Researcher: The target is a bacterial DUF1971 domain-containing protein: MVLPYCSTPIFDEVTLPAALRSEHHTKAGVWGVIRVIEGRLKLTYLDPASEVILTPERSGLVLPEQPHFVEPLGAMRMQVDFYDQQPSL

The starting antibody Fv is: VH: QVQLVQSGAEVKKPGASVKVSCKGSGYTNTTRFLHWVRQAPGQRLEWIGEIYTKAGKPKYNQKFKGRVTLTVDISASTAYMELSSLRSEDTAVYYCARTQGGGEFLIWGQGTLVTVSS VL: DVVMTQSPLSLPVTPGEPASISCRSSQSLSYGEGFQGLNWYLQKPGQSPQLLIYGVSDRASGVPDRFSGSGSGTDFTLKISRVEAEDVGVYYCMQAQPIPETFGQGTKVEIK

Predicted structure:
Amino acid sequence: MVLPYCSTPIFDEVTLPAALRSEHHTKAGVWGVIRVIEGRLKLTYLDPASEVILTPERSGLVLPEQPHFVEPLGAMRMQVDFYDQQPSL
Amino acid sequence: QVQLVQSGAEVKKPGASVKVSCKGSGYTNTTRFLHWVRQAPGQRLEWIGEIYTKAGKPKYNQKFKGRVTLTVDISASTAYMELSSLRSEDTAVYYCARTQGGGEFLIWGQGTLVTVSS
Amino acid sequence: DVVMTQSPLSLPVTPGEPASISCRSSQSLSYGEGFQGLNWYLQKPGQSPQLLIYGVSDRASGVPDRFSGSGSGTDFTLKISRVEAEDVGVYYCMQAQPIPETFGQGTKVEIK
Repeated sequence: MVLPYCSTPIFDEVTLPAALRSEHHTKAGVWGVIRVIEGRLKLTYLDPASEVILTPERSGLVLPEQPHFVEPLGAMRMQVDFYDQQPSL
Repeated sequence: QVQLVQSGAEVKKPGASVKVSCKGSGYTNTTRFLHWVRQAPGQRLEWIGEIYTKAGKPKYNQKFKGRVTLTVDISASTAYMELSSLRSEDTAVYYCARTQGGGEFLIWGQGTLVTVSS
Repeated sequence: DVVMTQSPLSLPVTPGEPASISCRSSQSLSYGEGFQGLNWYLQKPGQSPQLLIYGVSDRASGVPDRFSGSGSGTDFTLKISRVEAEDVGVYYCMQAQPIPETFGQGTKVEIK
């Protein structure tokens, strides 16, 4: 099982940093898994454009350098796990 | 090649408003964010705000909240920044900028000089 | 707001010599090592800023390899291994983590 090498703090709809709500990407060679603990979070990929609703049952995968942003859909709690190799979902 | 072309220089009196346009030419991805930044003479660059062009949803530097309005006209591939209640310290070159996929500004407009004087 | 502090503010150089510019943030710029919000720009005289380095250390397309970025946490450095005449202008660091995004004061690099 592939394990993350680090993770963000747990954020909620108030504490989620503005940078994550605006276009951003991970470093080269770094995958992200956006994990929802409670509630709903909208993940928008920007190249190519697509959207997915994340829930505790559905995490979001971000490829190295893939532009994206997130938006809380009401009250929620979430965390991002970072990997230096491709994780399994 | 993606380019951002801004409207021409403006001279305004204190208390007036200014509306600067930023038109994308060539291929522009309308699902991206557009940023506005200014530079007063001899001073550092200062971020004004951003807008997610697909949704028309702006976010503002709190310093300008209440005086700045960011909008887009998707059909014209043009974004606008309107700054109201102008003061002499608003004299600056105003830039629009687009990122390459994060918070880094890759594509910049040529700049629009706004001069506020009595 | 995150305050970005550059040093030196003026940097006269001789062509062919190295140059180094320091940038310090008032708070850590990482929410995890996978997210990078520190960028460097060059504004040549009479021009719009141009991106040099993003994500602390990644060169933008077309930027020569004499430019390099490094650092972590609150301390960041831009290095030019051998300054050329075309490198003159004002260099800015910028953080793009919390809003508002903020820039350093600028470092004016000029040929002496």

How does it sit?

Modeller: Every structure and binding effect here is a computed prediction, not a measurement. Numbering is sequential along each chain; binder residues are marked heavy or light, and the rest are the target's.

Heavy Phe33 lies against Ser22, Glu23 and Phe69, while heavy Arg32 forms a salt bridge with Glu23. The light chain's loops cover Pro17, Ala18 and Ala19 and reach Lys27.

Researcher: What does heavy G101S with light A96F do?

Modeller: The pair is predicted to be neutral, so the start remains the baseline. Light Phe96 rests more fully on Ala19, but heavy Ser101 loses glycine's backbone hydrogen bond to Glu23, perhaps cancelling the gain.

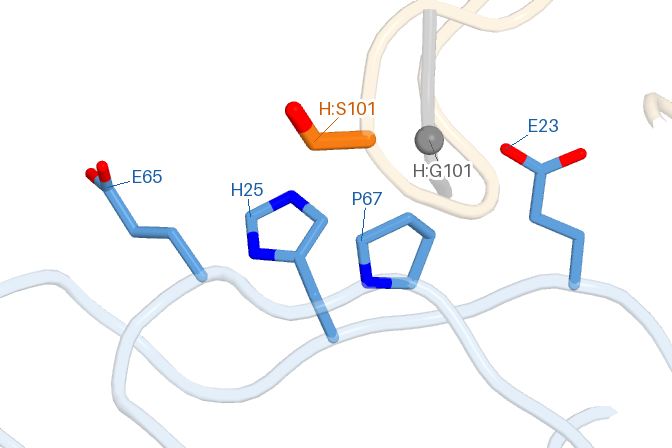
Heavy G101S near Glu23 and Pro67, with the old side chain gray, the new orange and target residues blue. In every panel, a dashed line is a polar contact in that particular model; only those that persist from model to model count as bonds in the text.

Researcher: And heavy G102Y with light G34E/Q36R?

Modeller: Predicted affinity is about the same, and nothing is kept. Light Glu34 trades a backbone bond with Lys27 for a hydrogen bond to Tyr5. Heavy Tyr102 meets Lys27 as light Arg36 leaves it, and contacts with His25 are lost.

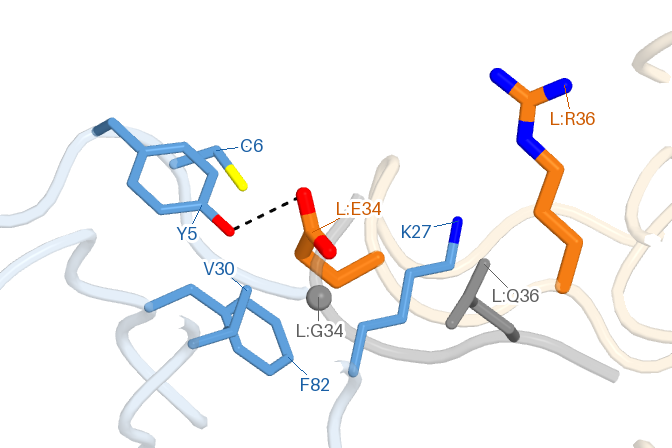
Light G34E/Q36R with Tyr5, Lys27, Val30 and Phe82.

Researcher: What about light G34E/F35L/Q36R?

Modeller: This is also predicted to be neutral, leaving the baseline alone. Light Glu34 again finds Tyr5, and light Leu35 meets Phe11 and Leu20 instead of Ala19 and His24. Light Arg36 puts positive charge beside Lys27, a possible offset.

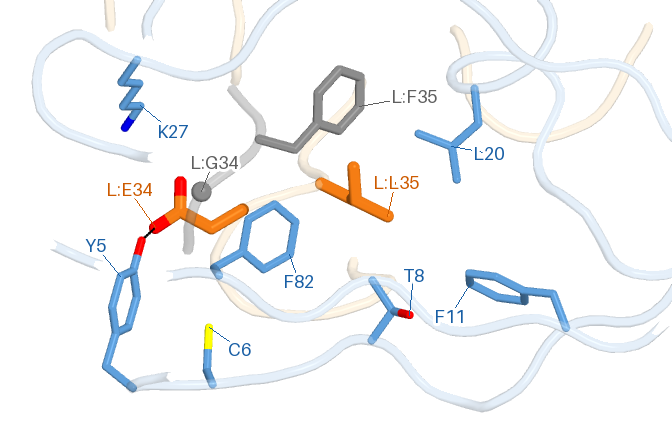
Light G34E/F35L with Tyr5, Phe11, Leu20 and Phe82.

Researcher: Heavy T31N with light I99Y?

Modeller: Predicted affinity is higher, making this the baseline. Heavy Asn31 keeps threonine's contact with Ala49 and adds a hydrogen bond to Leu46's backbone, a natural role for an amide. Light Tyr99 sits on Ala18 as isoleucine did. Either edit could be responsible.

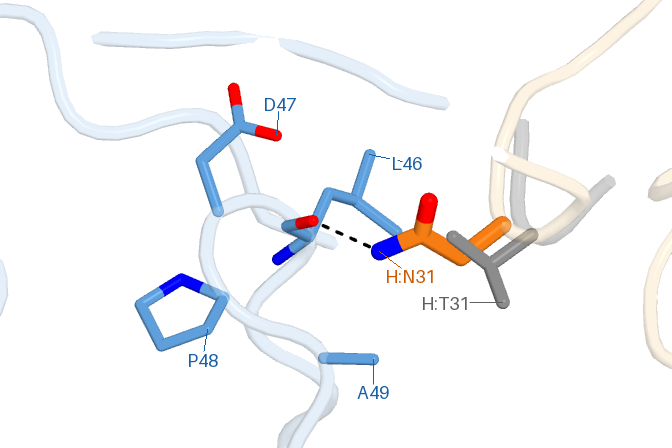
Heavy T31N beside Leu46, Asp47 and Ala49.

Researcher: How does light Y31L/G34E fare?

Modeller: It is predicted to be beneficial and carries forward. Light Leu31 preserves the Pro17 contact. Light Glu34 hydrogen-bonds to Tyr5 and lies against it and Phe82, rings that glycine only grazed. Its earlier neutral rounds both included light Q36R, which may have masked a benefit.

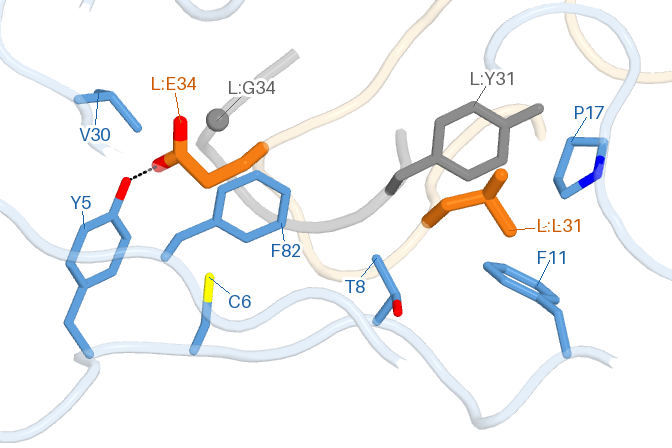
Light Y31L/G34E with Tyr5, Pro17 and Phe82.

Researcher: And light E33P/G37L/Q97L?

Modeller: Predicted affinity is higher, and all three join the baseline. From previously idle positions, light Pro33 reaches Cys6 and light Leu37 reaches Ala19. Light Leu97 adds Pro17 while retaining backbone bonds to Ala18 and Ala19. Added nonpolar contact plausibly explains the joint gain.

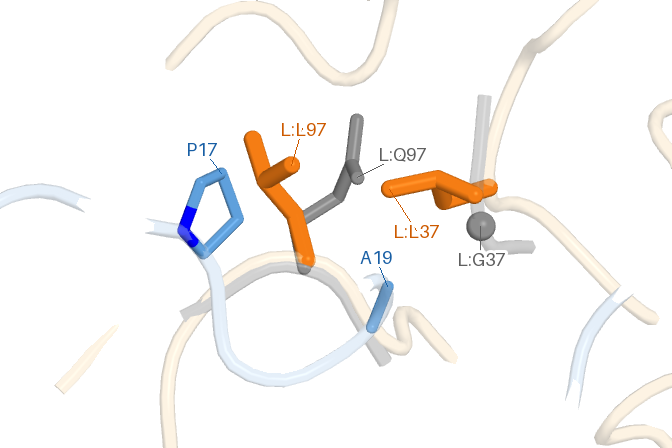
Light G37L/Q97L beside Pro17 and Ala19.

Researcher: What of light G32S/E101P?

Modeller: Predicted affinity hardly moves, so neither stays. Light Ser32 gains Phe82, while light position 101 remains out of contact. Some of the previous round's packing on Pro17 and Ala19 disappears, suggesting an even trade.

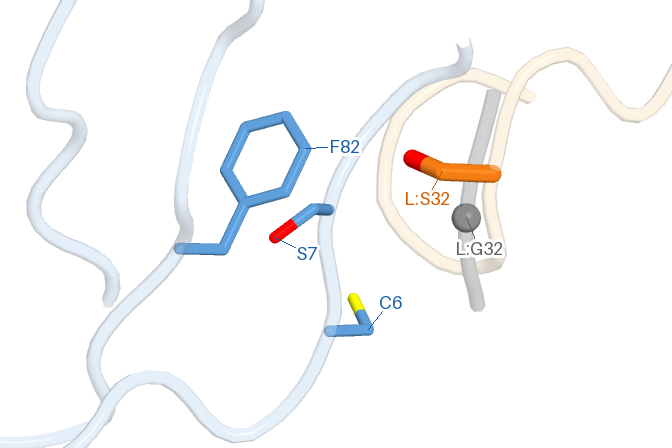
Light G32S near Cys6, Ser7 and Phe82.

Researcher: Suppose light G32S comes with heavy G103V/E104K?

Modeller: That is predicted to be neutral and is set aside. Light Ser32 meets Phe82 again and heavy Lys104 hydrogen-bonds to Ser22. However, Glu23 loses its salt bridge with heavy Arg32 and its hydrogen bonds with heavy positions 99 and 103.

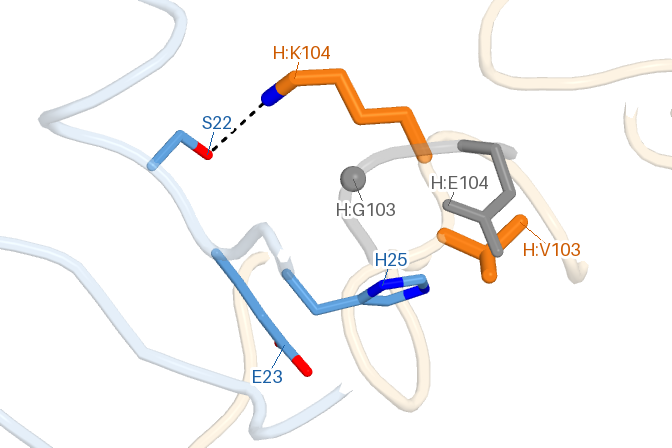
Heavy G103V/E104K with Ser22, Glu23 and His25.

Researcher: Heavy F33G with light E34L?

Modeller: Predicted affinity is far lower, and the baseline stands. No reliable placement emerges, so the new contacts are unknown. Removing the ring that covered Ser22, Glu23 and Phe69 is a likely cause, though replacing light Glu34 beside Tyr5 may contribute.

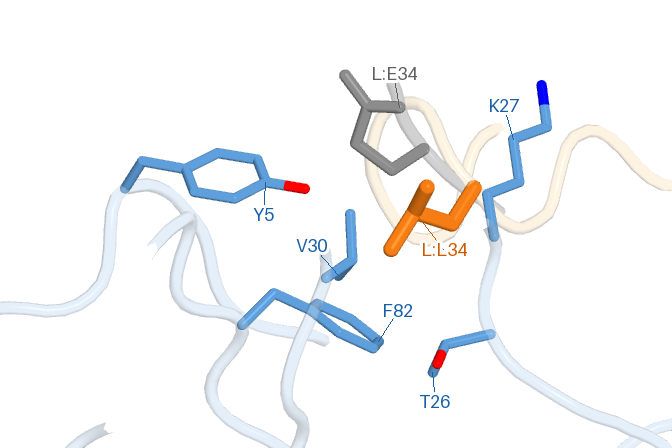
Light E34L with Tyr5, Lys27 and Phe82.

Researcher: And heavy F33W with light L97H?

Modeller: These are predicted to be strongly deleterious and are dropped. Heavy Trp33 keeps phenylalanine's neighbours but loses the backbone bond to Glu23. Light His97 gives up Pro17 and the backbone bond to Ala19. The bulkier ring, the more polar histidine, or both may fit poorly.

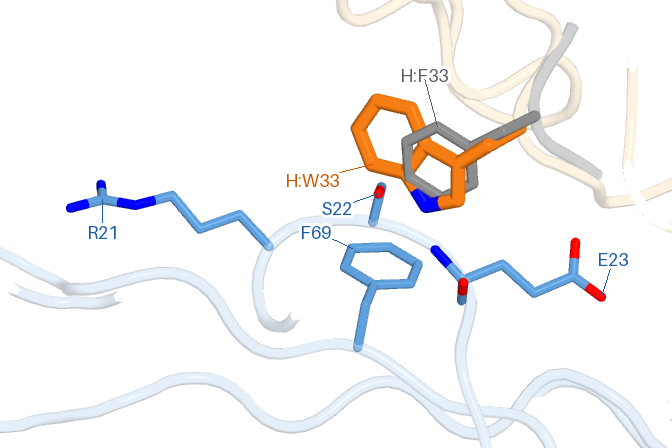
Heavy F33W beside Ser22, Glu23 and Phe69.

Researcher: What happens with heavy T99G/G102Y?

Modeller: Predicted affinity is essentially unchanged, as is the baseline. Heavy Tyr102 settles against His25 and Lys27, but heavy Gly99 loses threonine's hydrogen bond to Glu23, possibly balancing that.

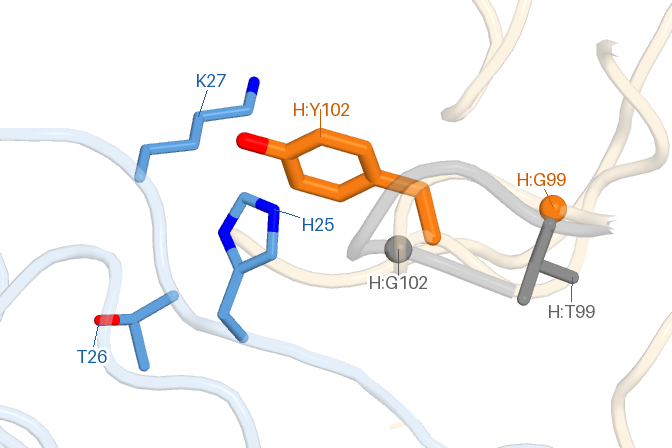
Heavy T99G/G102Y near His25 and Lys27, with the old binder laid onto the new pose.

Researcher: Light F35L/G55D/A96W?

Modeller: Predicted affinity is higher, giving a new baseline. Light Leu35 extends from Leu20 to Thr8 and Phe11, a largely nonpolar patch suited to leucine. Light Trp96 lies against Ala19 and Ser22 and gains a backbone bond with Ala19. Light Asp55 makes no lasting contact, though no edit's share is isolated.

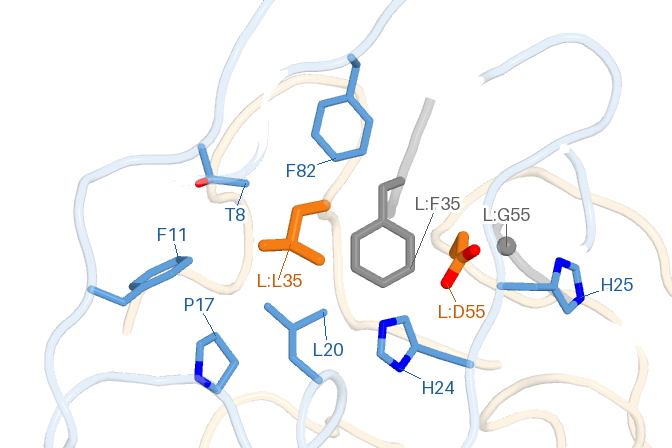
Light F35L/G55D with Thr8, Phe11 and Leu20.

Researcher: How about heavy R32V/K59Y?

Modeller: The round is predicted to be neutral and is not kept. Heavy Val32 forfeits salt bridges to Glu23 and Asp47, and heavy Tyr59 loses a faint touch on Arg21. Those bridges may be worth little once the cost of shedding water is paid.

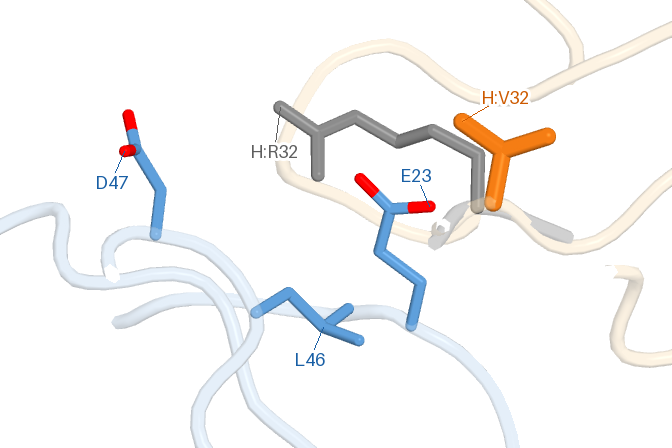
Heavy R32V near Glu23, Leu46 and Asp47.

Researcher: Heavy N31R with light W96Y/Y99L?

Modeller: Predicted affinity is lower, so the baseline holds. Heavy Arg31 exchanges the bond to Leu46 for Ala49 contact and a Glu51 salt bridge. Light Tyr96 loses the backbone bond with Ala19, while light Leu99 still covers Ala18. The lost hydrogen bonds may outweigh the new charge pair.

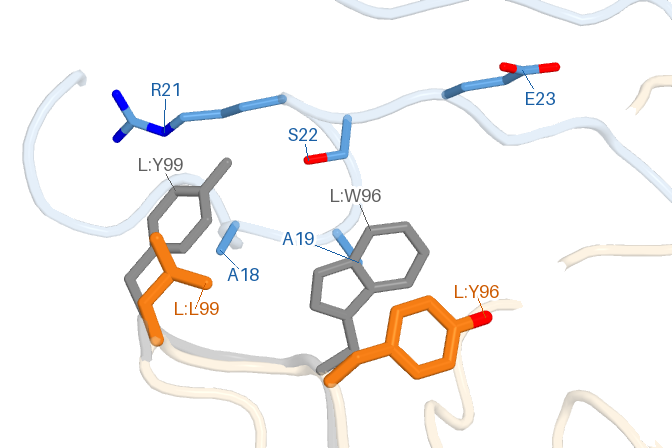
Light W96Y/Y99L with Ala18, Ala19 and Ser22.

Researcher: And heavy N31S with light L35I?

Modeller: This pair is predicted to be deleterious and is discarded. The shorter heavy Ser31 loses the Leu46 bond. Light Ile35 keeps Thr8 but leaves Phe11 and Leu20, perhaps because it branches closer to the backbone.

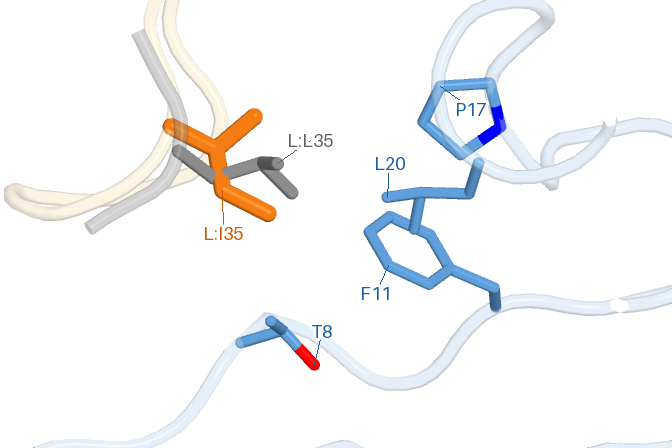
Light L35I with Thr8, Phe11 and Leu20.

Researcher: What about light E34V/W96L/Y99S?

Modeller: Predicted affinity is lower, and none is retained. Light Val34 still touches Tyr5 and Phe82, but its side chain cannot hydrogen-bond. Light Leu96 and light Ser99 only skim Ala19 and Ala18, respectively, so several losses could contribute.

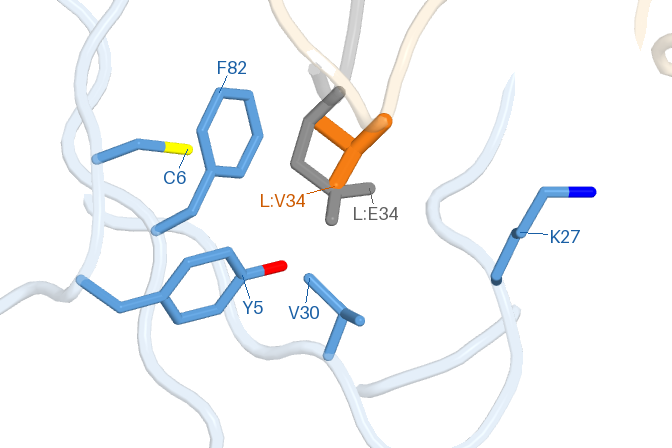
Light E34V near Tyr5, Val30 and Phe82.

Researcher: Heavy G103V with light W96S?

Modeller: Together they are predicted to be beneficial, and both are kept. Light Ser96 leaves Ser22 but preserves the packing and backbone bond with Ala19. Heavy Val103 merely brushes His25, as glycine did Glu23 and His24. Elsewhere light Glu34 gains Val30 while heavy-chain hydrogen bonds are lost, so the contacts do not readily explain the gain.

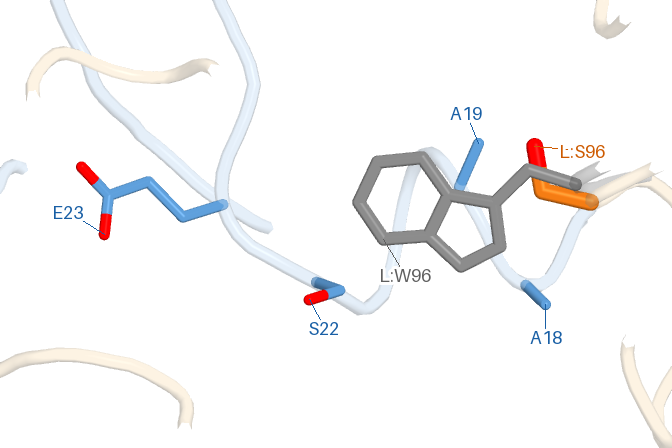
Light W96S beside Ala18, Ala19 and Ser22.

Researcher: Which design is best overall?

Modeller: That one, with predicted affinity far higher than at the start. It carries heavy T31N/G103V and light Y31L/E33P/G34E/F35L/G37L/G55D/A96S/Q97L/I99Y, and its interface is confidently modelled.

Its sequence is: VH: QVQLVQSGAEVKKPGASVKVSCKGSGYTNTNRFLHWVRQAPGQRLEWIGEIYTKAGKPKYNQKFKGRVTLTVDISASTAYMELSSLRSEDTAVYYCARTQGGVEFLIWGQGTLVTVSS VL: DVVMTQSPLSLPVTPGEPASISCRSSQSLSLGPELQLLNWYLQKPGQSPQLLIYDVSDRASGVPDRFSGSGSGTDFTLKISRVEAEDVGVYYCMQSLPYPETFGQGTKVEIK

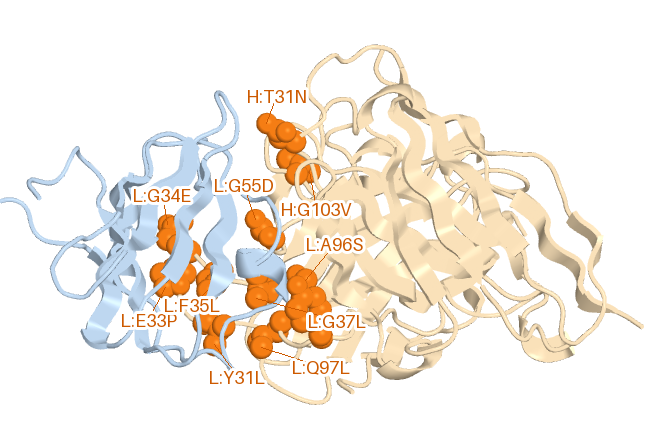
The final complex, with the target pale blue, the binder pale orange and side chains that differ from the start as orange spheres.

Researcher: What does this target want from a binder?

Modeller: The predictions favor phenylalanine at heavy 33 against Ser22, Glu23 and Phe69, and glutamate at light 34, bonding to Tyr5 and pairing with Lys27. They favor nonpolar light-chain packing: light Pro33 on Cys6, light Leu35 on Phe11 and Leu20, and light Leu37 on Pro17 and Ala19. Light 96 and 97 supply backbone bonds to Ala19 and Ala18, beside light Tyr99. At light 96 that bond seems to matter more than size, since serine and tryptophan both make it. Asparagine is favored at heavy 31, although its Leu46 bond is not evident in the final interface.

Because edits came in groups, the cautions are inferences. The predictions disfavor removing or enlarging the heavy Phe33 ring, making light Glu34 nonpolar, and placing isoleucine at light 35 or histidine at light 97. An extra salt bridge alone is no assurance of higher predicted affinity.